Student: The binder covers a mostly helical surface of Porphyromonas regulatory protein RecX, where hydrophobic side chains lie among charged ones, many acidic.

The target sequence is: MKTEEELLNRMQAYCARTEHCRSEVAAKLRQAGTDELMIERLLQRLVEDRFIDEDRFARAYARDKYRFNGWGPKRIALELVKRHIPDSIIGSTLLDLEEGEDKIEDNLPRLLERKLRSIKDTDDRGRLHRLVRWAVGRGFEYEQVMREASRLLRKGYEEDS

The starting minibinder, 63 residues long, is: GLTKEEVIEKLKEVVEIARELKRLGSNDAEKKKYINDVIFAAYAGGFQIDPEVKALLKELKAI

Here is the predicted structure of the unmutated complex.
Amino acid sequence: MKTEEELLNRMQAYCARTEHCRSEVAAKLRQAGTDELMIERLLQRLVEDRFIDEDRFARAYARDKYRFNGWGPKRIALELVKRHIPDSIIGSTLLDLEEGEDKIEDNLPRLLERKLRSIKDTDDRGRLHRLVRWAVGRGFEYEQVMREASRLLRKGYEEDS
Amino acid sequence: GLTKEEVIEKLKEVVEIARELKRLGSNDAEKKKYINDVIFAAYAGGFQIDPEVKALLKELKAI
């Protein structure tokens, strides 16, 4: 039988290792068989002591997925919504995401180049279609993807001529 | 969801709200929430790539 204090200490350690949102900590406590009233008390205490900070979580999550997983803003926003992050936090997070070296205009072309190397189609129309479909699926905006992918395939065409 | 033109109109409004809040030293939570909700709408619609939307978002960030 686990006391509220024992569970608090465990969740403090869990949150200290990496950022977690309220919904992730609640799910972990439910898996441990914790009743809902105790879960709410524990979440409140973790938030009060800054072990859970959803603004801090959202920023870390968005940067990690954008930078290391190549996710576009639409997918990042959707996943934050699924985690019950307030829309206002999501808005400020996405506004700040592209600081410095993480600008979409710098990263999308590199992402497209890497993916293009794996596409086996023999004509440019087929290659463009698969590349655009793939990048839109990752949460990038269609018009931006189309523009950058078309530019990339024209560049390759010119070099091969 | 909102159209790009509706988002642009709302972004212009929240830029002025953000400037007013800064000038007054205000922490009006309802107005700040509205500002951030409009930013979310711009990204959720994918409108952040539009030059006018981008300029407005950059202006908001500078405030």

How do they meet?

Tutor: The binder's second helix lays N36 against target S88 and S92, I39 against G91 and L95, F40 against D87 and I90, and Y43 against P73, L94 and L95. Binder I49 meets target E141, E143 and Q144, while binder L57 and K61 reach L95. All structures and binding outcomes here are computed predictions, not measurements.

Student: True or false: F40R with A44F would cost the starting design some binding.

Tutor: True, a loss is predicted. In helix 2, F40 rests on target D87 and I90, and A44 grazes K74. The candidate cannot be placed reliably. Losing the aromatic packing may matter, but either mutation could be responsible.

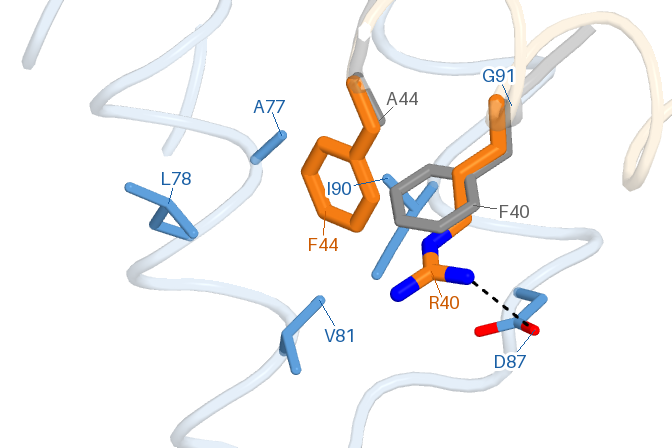
F40R and A44F near target V81, D87 and I90, with old side chains gray, new ones orange and target residues blue. Here and below, any dashes link polar atoms that lie close in one sampled model; the text goes by what most predictions agree on, which may be fewer bonds.

Student: Does K33R tend to improve or spoil binding?

Tutor: It tends to spoil predicted binding. K33, in helix 2, only brushes target S88, and arginine leaves the binding arrangement uncertain. So faint a contact does not explain the loss.

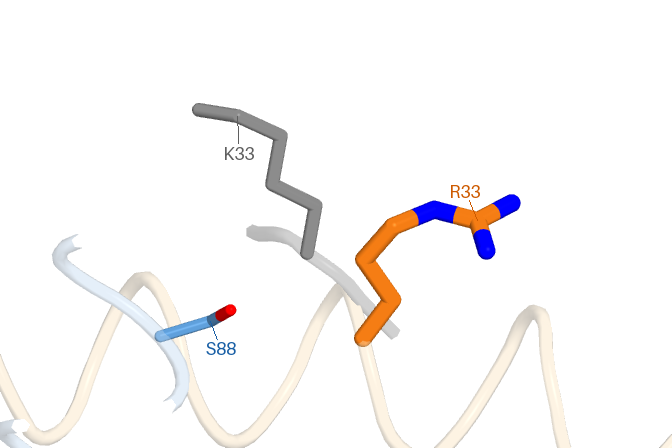
K33R beside target S88.

Student: Might G46R with K54R be expected to bind more poorly?

Tutor: Yes, poorer binding is expected. Loop residue G46 skims target K74 and E141, and K54 in helix 3 skims E105. No dependable pose emerges. The loop may need glycine's flexibility, though neither mutation is isolated.

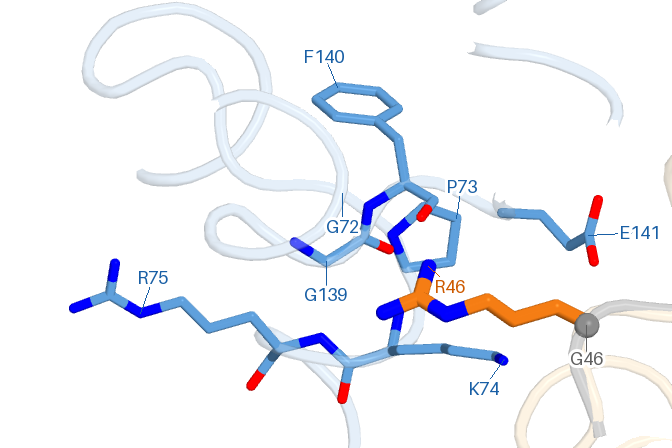
G46R laid onto the earlier design's pose, near target K74 and E141.

Student: Imagine the starting design with only F40P and I49M. How would its affinity compare?

Tutor: Lower affinity is predicted. These replace the ring on target D87 and I90 and the loop side chain on E141, E143 and Q144, and the new contacts are unresolved. Proline lacks a backbone amide hydrogen and could disrupt helix 2, but methionine may contribute too.

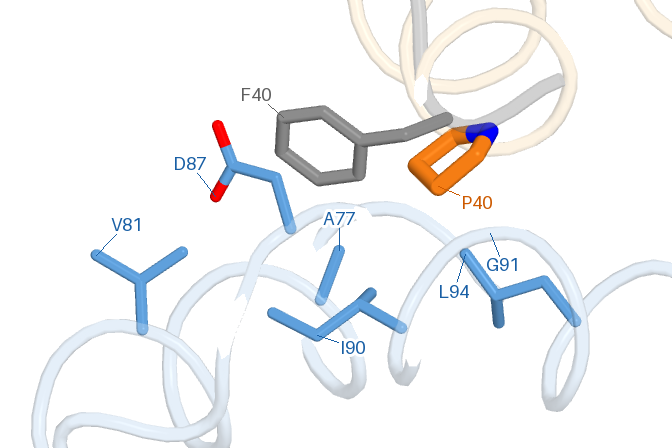
F40P laid onto the earlier design's pose, near target D87 and I90.

Student: In what direction, if any, would Q48Y move binding?

Tutor: Sharply upward in the prediction, making this candidate the current lead. Glutamine in the binder's loop hardly reaches target P73, whereas tyrosine lies against P73 and E141. Binder Y43 also gains packing and a hydrogen bond with target E98, and K61 bonds to the L95 backbone. The broad ring plausibly fills a gap and settles the wider interface.

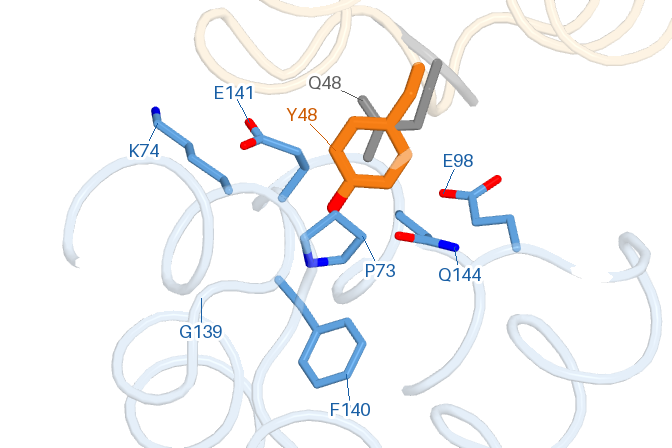
Q48Y with target P73, E98 and E141.

Student: Report the expected outcome of N36S with A44Q, relative to the current lead.

Tutor: Likely severely impaired. In helix 2, N36 sits against target S88 and S92, and A44 brushes K74 and A77. Serine might reach too little and glutamine might crowd, but without a trustworthy pose that is conjecture.

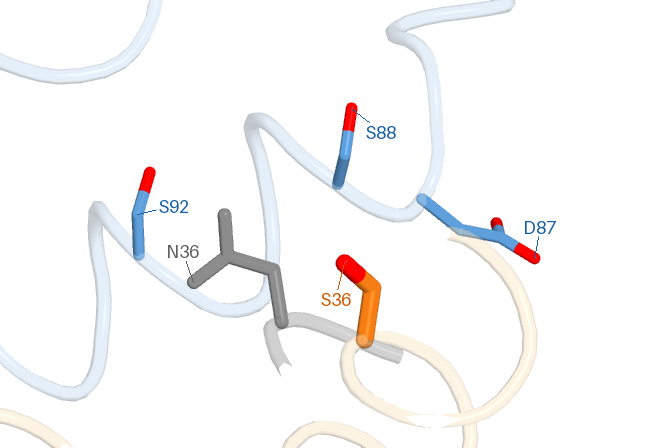
N36S near target S88 and S92.

Student: True or false: A41I would cost some binding.

Tutor: False; predicted binding is about the same, and the mutation is not kept. Neither residue at this helix 2 position touches the target steadily. Y43's contacts with target E98 and K61's bond to L95 disappear, suggesting that they are dispensable.

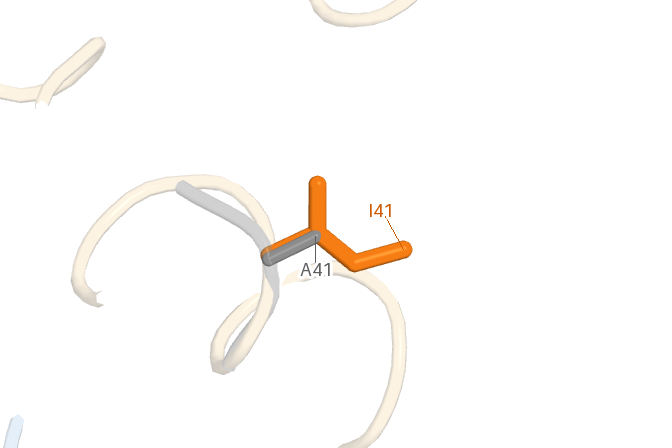
A41I, with no target residue close enough to draw.

Student: Would D37A with G46R tend to improve binding or spoil it?

Tutor: It is predicted to spoil it badly. D37, in helix 2, hydrogen-bonds to the target's S88 backbone, which alanine's side chain cannot do. Arginine again replaces the loop glycine near target E141. The candidate has no reliable placement, and both mutations are suspects.

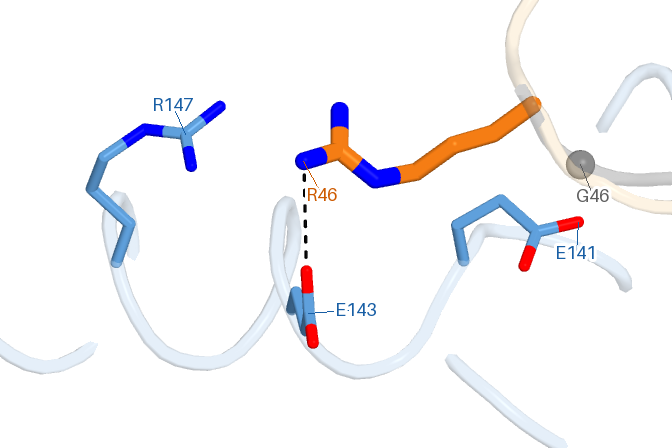
G46R near target E141, E143 and R147.

Student: Might G46N alone bind more poorly?

Tutor: Yes, much poorer binding is expected. Glycine grazes target E141, while asparagine settles against K74, and binder K61 loses its bond to L95. Together with the arginine candidates, this suggests that the loop needs glycine's small size or unusual backbone angles.

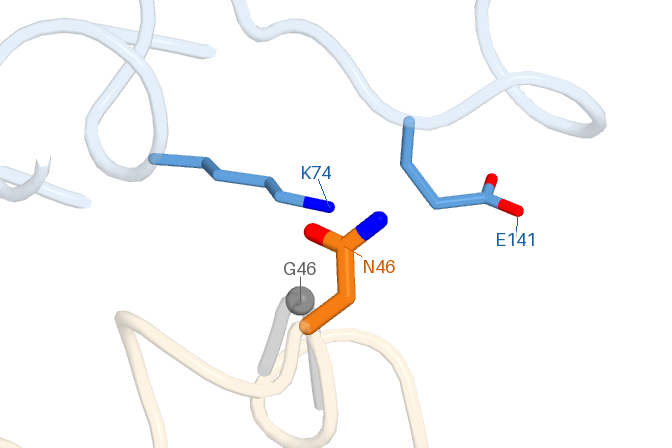
G46N with target K74 and E141.

Student: Imagine the current lead changed only by Y48F and I49D. How would affinity compare?

Tutor: Modelled affinity is far lower. These loop residues cover target P73, E141, E143 and Q144, and their replacements cannot be confidently located. Phenylalanine removes just a hydroxyl, while aspartate brings negative charge toward glutamates. Repulsion is a reasonable guess, though the pairing prevents proof.

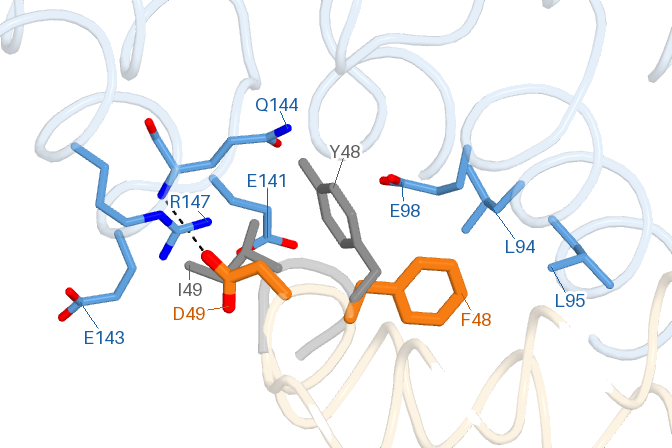
Y48F and I49D with target E141, E143 and Q144.

Student: Which way, if any, would D37L with Y48E move binding?

Tutor: Downward, by prediction. Leucine touches target D87 and S88 but gives up the backbone hydrogen bond. Glutamate loses tyrosine's packing and sits near the like-charged target E141. Binder F40 also loses contact with V81, and Y43 its packing on E98. Either mutation could account for the decline.

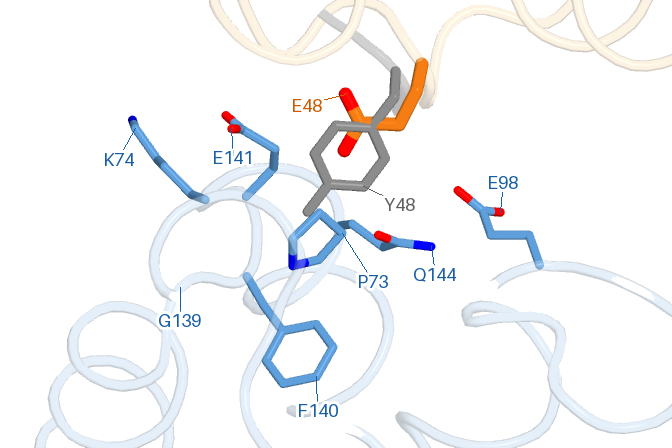
Y48E near target P73 and E141.

Student: Report the expected outcome of K61R.

Tutor: Likely comparable, so lysine stays. Near the binder's end, K61 touches target L95 and E99, hydrogen-bonds to the L95 and D96 backbones, and forms a salt bridge with D96. Arginine instead lies along L95, E98 and E99, while binder N36 loses S92 and Y43 its bond to E98. The new packing may offset those losses.

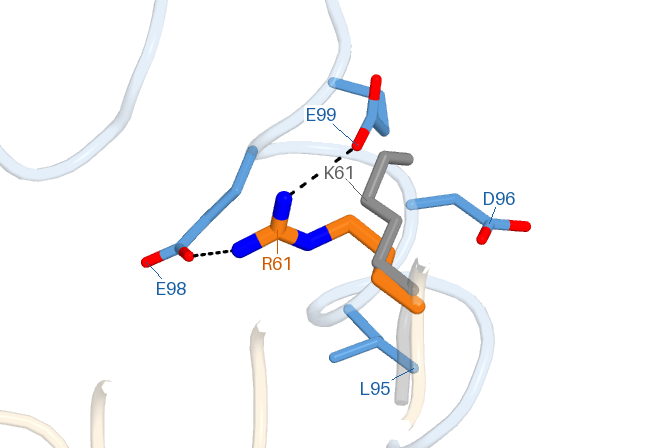
K61R with target L95, D96, E98 and E99.

Student: True or false: N36T would cost some binding.

Tutor: True, and the predicted loss is large. Threonine keeps target S88 but loses S92, and the hydrogen bonds from binder Y43 to E98 and K61 to L95 vanish. Other candidates shed these contacts harmlessly, so they are an incomplete explanation. Asparagine's reach and shape may suit this site better than threonine's or serine's.

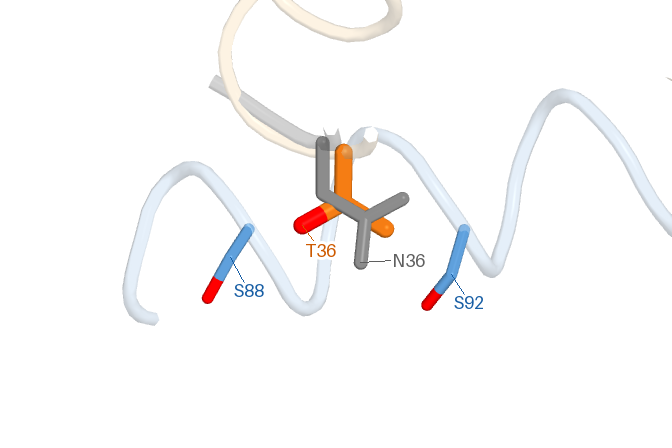
N36T beside target S88 and S92.

Student: Does K33N with Y43W tend to improve or spoil binding?

Tutor: It is expected to spoil it greatly. K33 merely skims target S88, but Y43 nestles against P73, L94 and L95 and hydrogen-bonds to E98. Tryptophan may be too bulky there, although the pose is uncertain and position 33 is also sensitive to mutation.

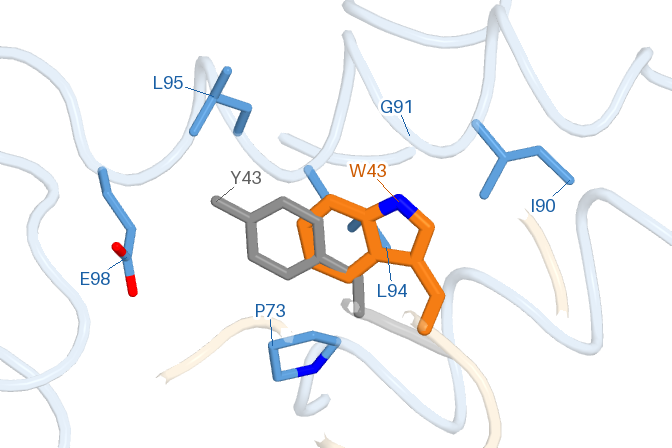
Y43W among target P73, L94, L95 and E98.

Student: Might T3S with F47Y be expected to bind more poorly?

Tutor: No; it is predicted to bind better, and both mutations join Y48 in the current lead. Neither loop position contacts the target steadily, before or after, so contacts do not explain the gain.

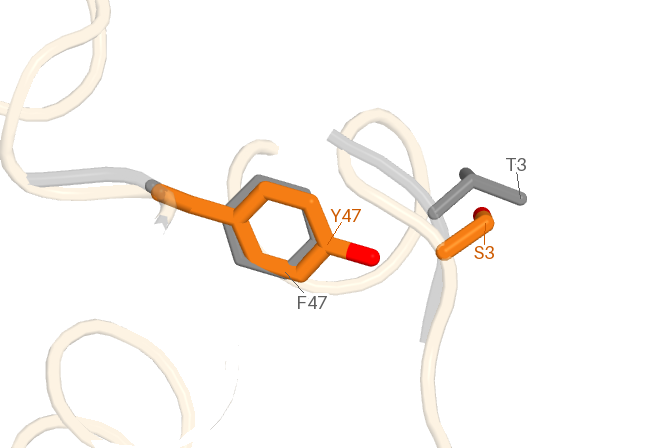
T3S and F47Y, with no target residue close enough to draw.

Student: Imagine adding only I39L and F40A. How would affinity compare?

Tutor: Far lower affinity is predicted. In helix 2, I39 meets target G91 and L95, and F40 covers V81, D87 and I90. No convincing pose emerges for the candidate. Removing the ring probably sacrifices hydrophobic packing, though leucine's different branching may also matter.

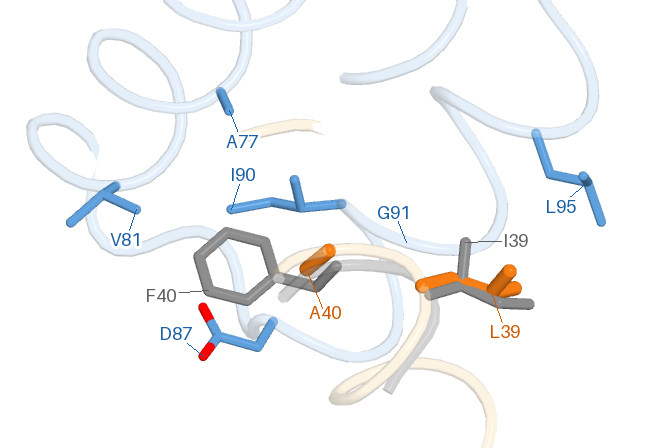
F40A and I39L near target V81, I90, G91 and L95.

Student: In what direction, if any, would D37N with Y48R move binding?

Tutor: Upward in the prediction, and both are kept. N37 retains the hydrogen bond to the target's S88 backbone and adds packing there. R48 leaves target P73, stays against E141 and forms a salt bridge with E143, despite the nearby positive R147. Binder K54 gains packing on L95 and a salt bridge with E98, while I39 loses L95 and I49 loses E141 and Q144. Both mutations make the binder more positive, which plausibly suits this acidic surface.

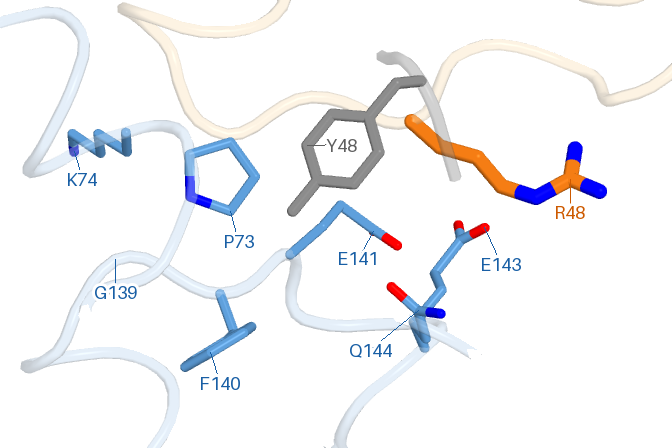
Y48R near target P73, E141 and E143.

Student: Which design is best overall?

Tutor: The one carrying T3S, D37N, F47Y and Q48R relative to the start. Its modelled interface is confident, and its predicted binding is far better than the starting design's.

Its sequence is: GLSKEEVIEKLKEVVEIARELKRLGSNDAEKKKYINNVIFAAYAGGYRIDPEVKALLKELKAI

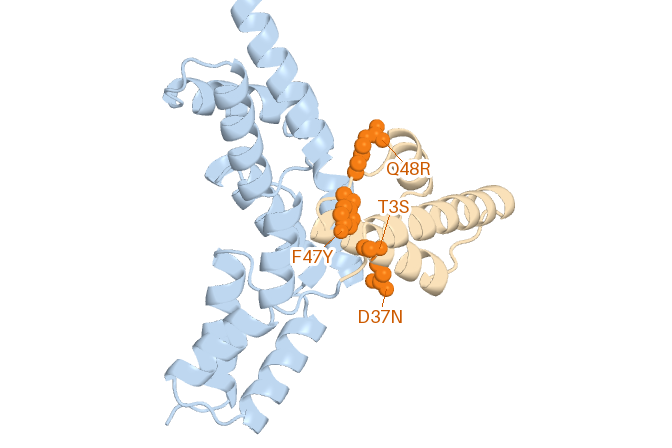
The final complex, with the target pale blue, the binder pale orange and side chains that differ from the start as orange spheres.

Student: What does this target want from a binder?

Tutor: The predictions favor a helix with a hydrophobic face: I39 on target G91, F40 on V81, D87 and I90, and Y43 on P73, L94 and L95, supported by binder L57 on L95. Beside target S88, they favor asparagine at 36 and a hydrogen-bonding side chain at 37. Position 48 does well with tyrosine or, alongside N37, with arginine reaching target E143. Binder lysines 54 and 58 pair with target E98 and E99.

They disfavor replacing G46 or N36, and arginine at 33. With less certainty, because those mutations come in pairs, they also argue against replacing F40, enlarging Y43 or A44, and putting acidic side chains at 48 or 49, opposite the target's glutamates.